Client: Which surface does my nanobody cover on this cupin domain-containing protein from Aneurinibacillus?

Target: MQVVKLKNLIEEKQIARAKVLSFDKGDIVNLQVKTGEKIARHQTPCDAVVTVVSGEVLFSAGEEAVRLTPGMLIHLKPHEDHELLAIEDASLLVMKIGENRNCGHHG

Starting nanobody: QVQLVESGGGLVQPGGRLRLSCAASGFTFSMYAMQWYRQSPGTERELVAAIDTGGRPTDYGDSVKGRFTISRDNAKTTVYLEMNSLKPEDTATYYCSANTLTEEYWGRGTQVTVSS

Predicted starting complex, target first:
């Protein structure tokens, strides 16, 4: 059993990423983003699930846009383009699902 | 290992132009959106331009709109920044990056100085 307590990482930074759990079939990253900051449209090679711990973001994937708040999850298919805009200071968990060699393109 | 190597910076007079290049290696370049950031001493790093995996520009900083153009060549694993009508306010270290929800990769930067 692995237990992690999330910390505030954006007192000094606009965008912070911390890998908080890692195991054979996945990685979980805590992404924290200050209001107004954006993660530009990109894609990943594996399934991912994104959930909001606190705050609010506008999350766009394909031609859809969703306002994500605590209690919501979104699933991203492999190679699906996505972007994120923080509407409030936000803390998210990004769960990459699959073997790490399949989720990283270099092996 | 991931490497991002910027080049093309230098000293230029106001109104001049420069073309920055960023050579990428160590990852599947075509799957990453690419960005240019800049930073002057004593300031926060700011987004200059962003481009998606298909080569469509997706963002420009308000202060550079209409003057700078981002582009990419996936076959050469290179992203470019064409800078026109340069102003002293554009003086900064320019960084190439490939940032995702979970990863961030940064180059070492190339200096651009605009002065008369």

Consultant: It covers a hydrophobic patch lined by target V29, L31, I39, F59, L84 and V94, with R17 and the loop around H42 alongside. The binder's CDR3 sets L101 into that patch, with CDR1 and CDR2 nearby. Numbering is sequential along each chain. All structures and binding effects here come from computer prediction, not from experiment.

Client: Take T100R in CDR3. The threonine lies against target H42 and makes a backbone hydrogen bond to R17.

Consultant: That is predicted to be strongly deleterious. No reliable pose emerges, but a long, positive side chain may fit poorly so near target R17.

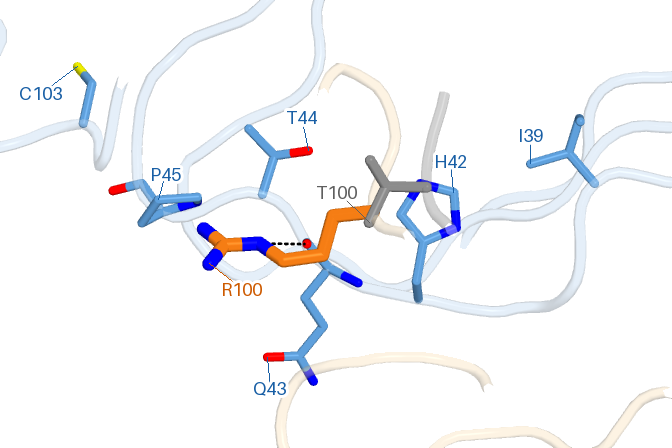
T100R near target H42 and Q43, with the old side chain gray, the new one orange and target residues blue. Here and below, any dashes link polar atoms that lie close in one sampled model; the discussion ignores those that don't recur across predictions.

Client: What about G26S with D52E? CDR1's glycine grazes target H106, and CDR2's aspartate grazes R41.

Consultant: The pair is predicted to be neutral. E52 rests on target R41 and S26 has no lasting contact, so the extra reach apparently adds little. The starting design remains the incumbent, the best so far.

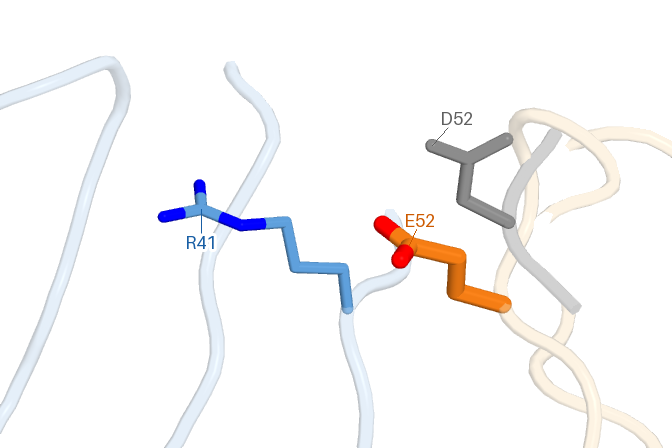
D52E beside target R41.

Client: And N99P? This CDR3 asparagine only brushes target R17, I39 and H42.

Consultant: The model makes this mutant less likely to bind and cannot place it confidently. Proline restricts the backbone and removes its amide hydrogen, which could distort the loop.

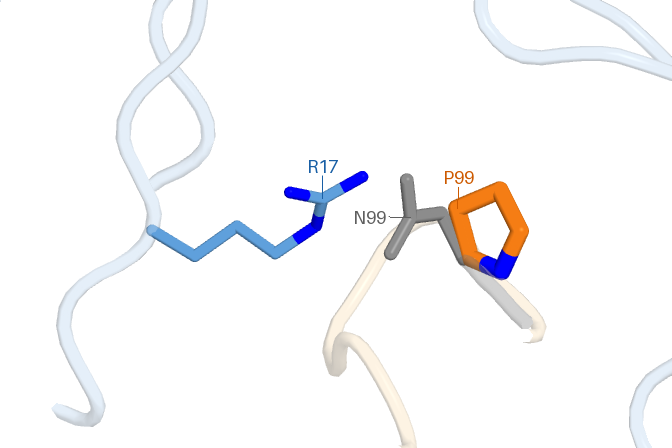
N99P beside target R17.

Client: Try T58E with L101N. CDR2's threonine skims target K38 and A40. The leucine contacts target L31, I39, H42, F59, H82, L84 and V94, and has a backbone hydrogen bond with H42.

Consultant: Those swaps are expected to hurt badly, and no dependable pose results. A polar amide in a hydrophobic pocket is the likelier cause, though T58E may contribute.

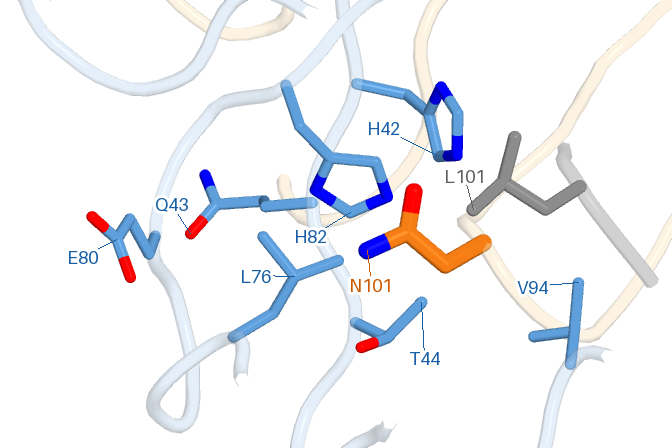
L101N among target H42, H82 and V94, with the mutant overlaid on the incumbent's pose.

Client: How does D52F fare, replacing the aspartate that grazes target R41?

Consultant: It comes out level by the score. The ring lies against target R41, H42 and D81, but binder M31 loses target H79, and binder E44 approaches the like-charged target E37. These effects may cancel.

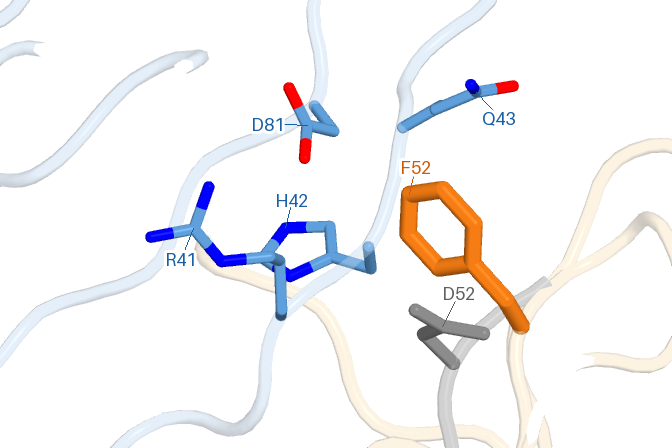
D52F with target R41, H42 and D81.

Client: Suppose G26S, at the glycine near target H106, comes with E104W. That CDR3 glutamate rests on target R17 and forms a salt bridge with it.

Consultant: The mutant is inferior by the score, with an uncertain pose. G26S was tolerated in another pairing, so I suspect the tryptophan, through either its bulk or the lost charge.

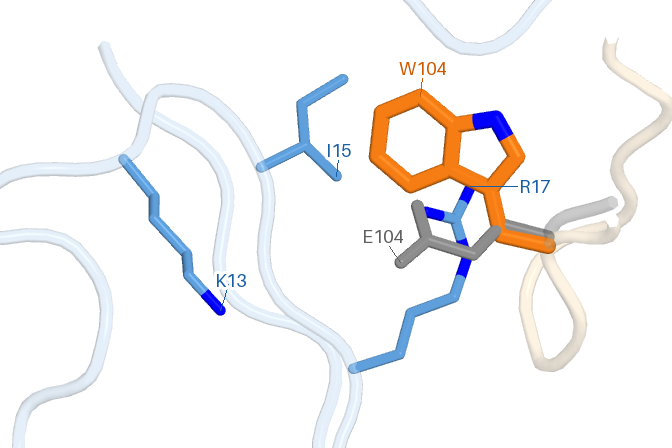
E104W near target K13, I15 and R17.

Client: What of M31L with N99S? CDR1's methionine sits against target P45 and H79, while the asparagine brushes R17, I39 and H42.

Consultant: Together they are predicted to be beneficial, and this becomes the incumbent. Binder L31 nestles against target Q43 and P45, gaining a backbone-to-backbone hydrogen bond with Q43. S99 just brushes R17 and H42. Leucine may seat CDR1 better, but neither swap is isolated.

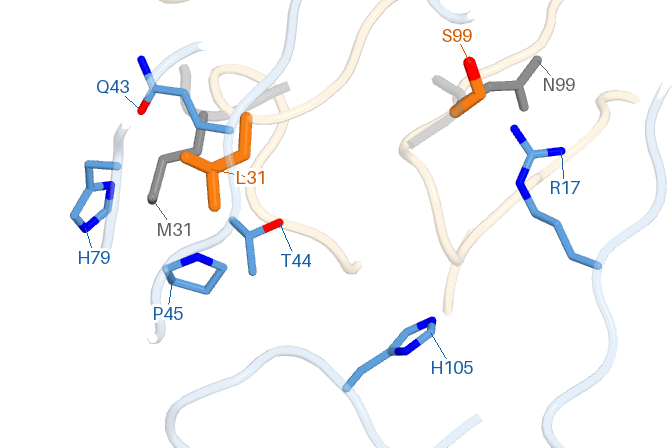
M31L and N99S with target R17, Q43, P45 and H79.

Client: On that incumbent, consider T58A with S99V. The threonine now rests on target A40, and the serine lightly touches R17 and H42.

Consultant: These are expected to help, and both are kept. A58 has only faint contact with target A40, while V99 leans on R17. Valine might steady the loop, or alanine might ease crowding; the credit is unclear.

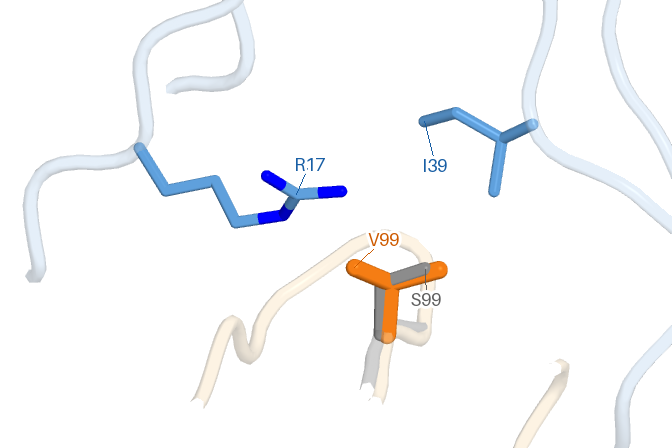
S99V beside target R17 and I39.

Client: And T53S? This CDR2 threonine presses on target H42, and its backbone hydrogen-bonds to the backbone of R41.

Consultant: Serine is superior by the score and joins the incumbent. The bond to target R41 survives while the H42 contact goes. Dropping a methyl group may let the backbones sit together more comfortably.

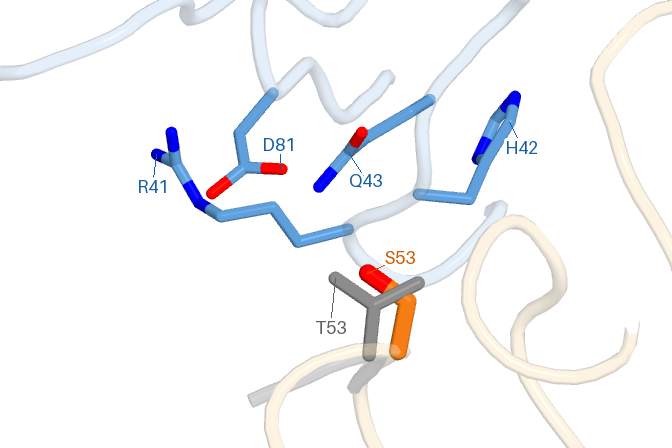
T53S near target R41, H42 and Q43.

Client: Does Y105F matter? The CDR3 tyrosine just reaches target H105.

Consultant: It is predicted to be neutral, so the incumbent stands. Phenylalanine lies against target H106, and the hydroxyl seems dispensable.

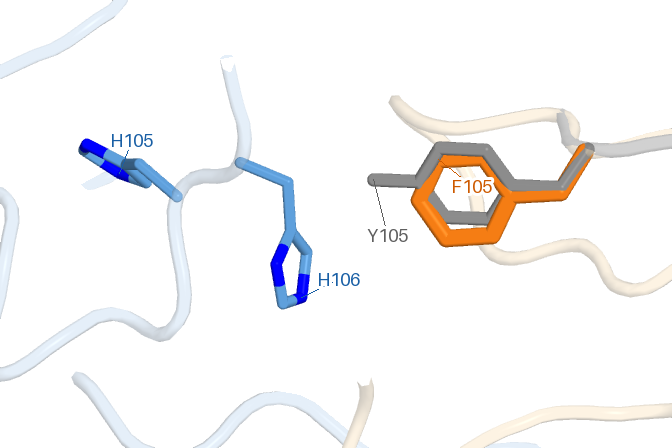
Y105F beside target H105 and H106.

Client: Take A33G with D52R. CDR1's alanine sits on target A40. The aspartate now lies along target R41 and hydrogen-bonds to its backbone, close to the like-charged E83.

Consultant: By the model, binding becomes far less likely. The pose shifts: G33 grazes target Q43, and R52 contacts Q43 and forms a salt bridge with D81. Binder E103 also pairs with target K96. However, binder L31 and S53 lose their backbone bonds to Q43 and R41, which the new salt bridges apparently cannot replace. Either swap could be responsible.

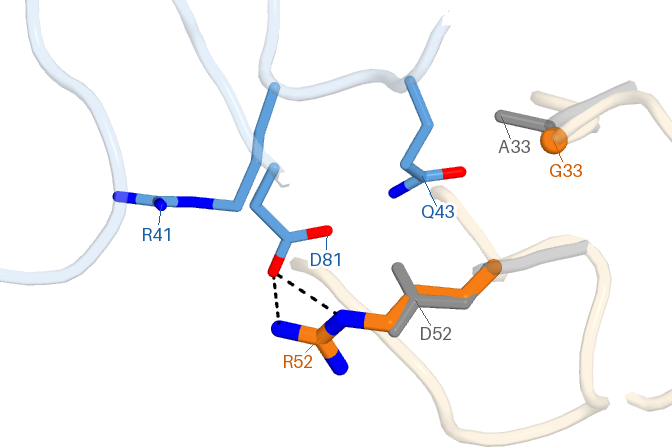
D52R and A33G near target R41, Q43 and D81, with the incumbent overlaid on the mutant's pose.

Client: What about S53P, where the serine's backbone pairs with target R41?

Consultant: Expect it to hurt greatly. Proline touches target H42 and Q43, but the R41 bond disappears, plausibly because proline has no amide hydrogen to donate.

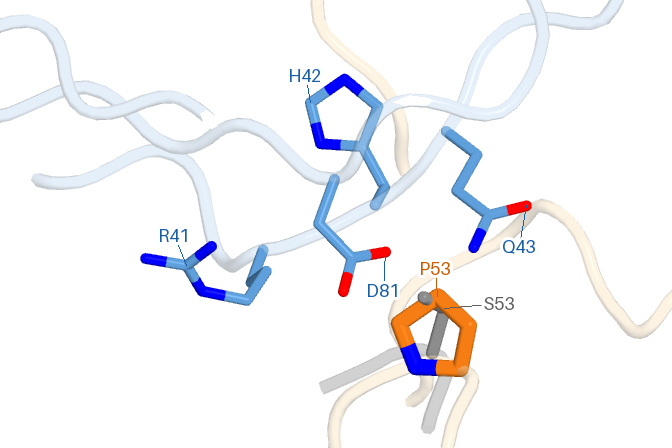
S53P with target R41, H42 and Q43.

Client: And V99S with E104A? In this incumbent the valine only skims target R17 and H42, while the glutamate keeps its salt bridge to R17.

Consultant: The predicted effect is neutral. S99 brushes target R17, I39 and H42, and A104 still rests on R17 without the charge pairing. Unless the swaps offset each other, neither valine nor that bridge is essential. The trouble with E104W may therefore be bulk.

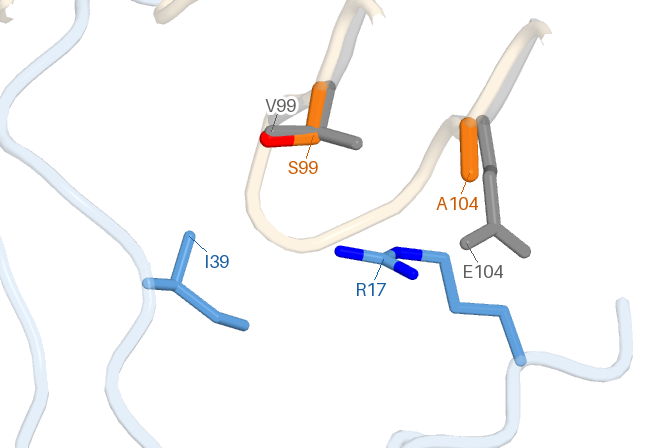
V99S and E104A near target R17 and I39.

Client: Consider S53Q with Y105Q. The serine has its backbone bond to target R41, and the tyrosine grazes target H105.

Consultant: This mutant is far inferior by the score. Q53 trades the R41 bond for contact with target H42 and Q43, including a hydrogen bond to Q43's backbone. Binder Q105 makes no stable contact, and E103 gains a salt bridge to target K96. Losing the R41 bond echoes S53P, though Y105Q may share the blame.

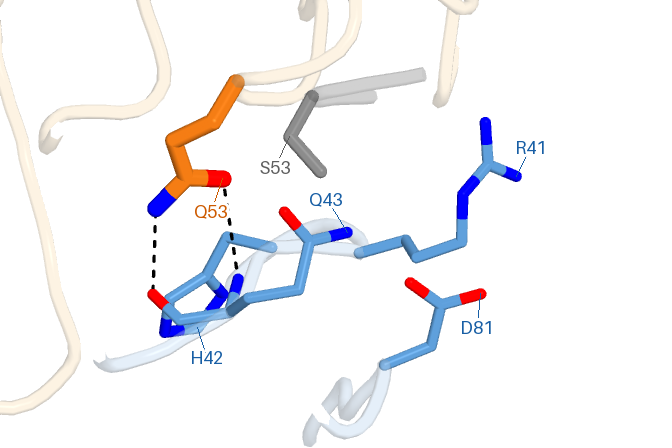
S53Q with target R41, H42 and Q43.

Client: How about V99N with T100Q? The valine skims target R17 and H42; the threonine lies on H42 with a backbone bond to R17.

Consultant: They are predicted to be deleterious. N99 brushes target R17, I39 and H42. Q100 keeps the threonine's contacts and adds a hydrogen bond to Q43's backbone, yet binder E103 loses its backbone bond to R17. The longer side chain may nudge CDR3 out of place, but V99N could also matter.

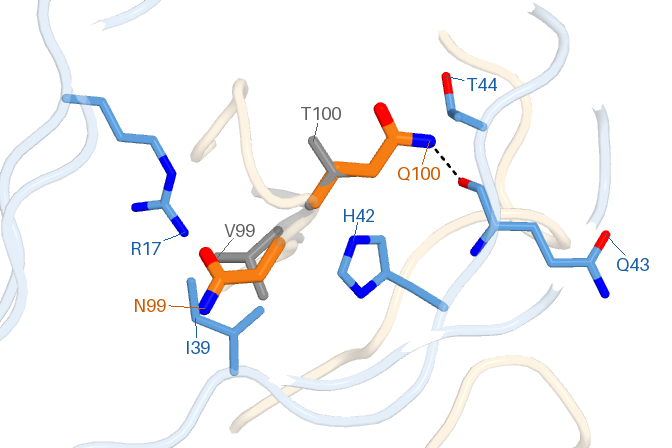
T100Q and V99N near target R17, H42 and Q43.

Client: And T102E? That CDR3 threonine rests on target V29, V94 and K96.

Consultant: The model finds it about as likely to bind as the incumbent. Glutamate touches the same residues without forming a salt bridge to K96, so its charge seems to bring little.

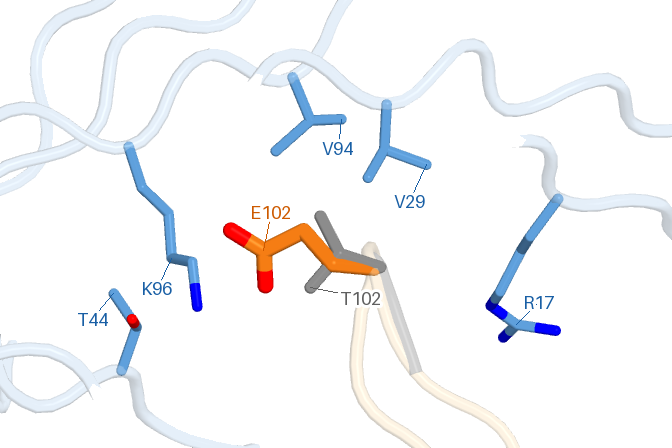
T102E with target V29, V94 and K96.

Client: Which design comes out best overall?

Consultant: The one carrying M31L, T53S, T58A and N99V. It is predicted to be far superior to the start, with moderate confidence in its interface.

Best nanobody: QVQLVESGGGLVQPGGRLRLSCAASGFTFSLYAMQWYRQSPGTERELVAAIDSGGRPADYGDSVKGRFTISRDNAKTTVYLEMNSLKPEDTATYYCSAVTLTEEYWGRGTQVTVSS

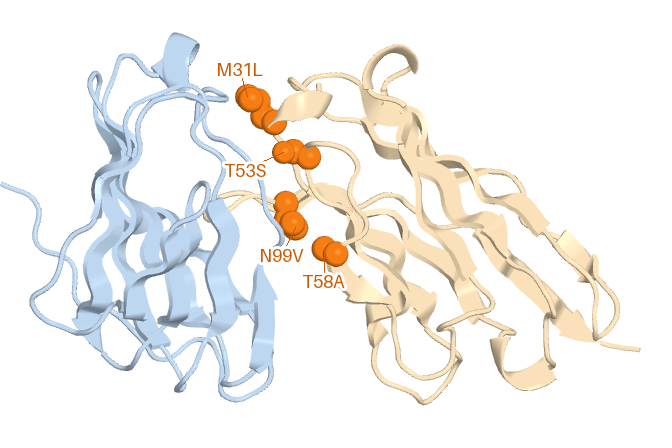
The whole final complex, with the target pale blue, the binder pale orange and side chains that differ from the start as orange spheres.

Client: So what does this target want from a binder?

Consultant: The predictions favor a hydrophobic anchor, binder L101, in the target's pocket, supported by backbone hydrogen bonds from CDR3 to target R17 and H42. They favor compact threonine at binder position 100, serine at 53 to pair with the backbone of target R41, and leucine at 31 against target Q43 and P45. Alanine at 33 and 58 and serine or valine at 99 appear in the better designs. Position 102 accepts threonine or glutamate, and 105 either tyrosine or phenylalanine.

They argue against proline at 53 or 99 and arginine at 100. From paired swaps, and so less surely, they also disfavor a polar residue at 101, glutamine at 53 or 100, tryptophan at 104, and arginine at 52 with glycine at 33. Here, preserving the backbone hydrogen bonds appears to matter more than adding salt bridges.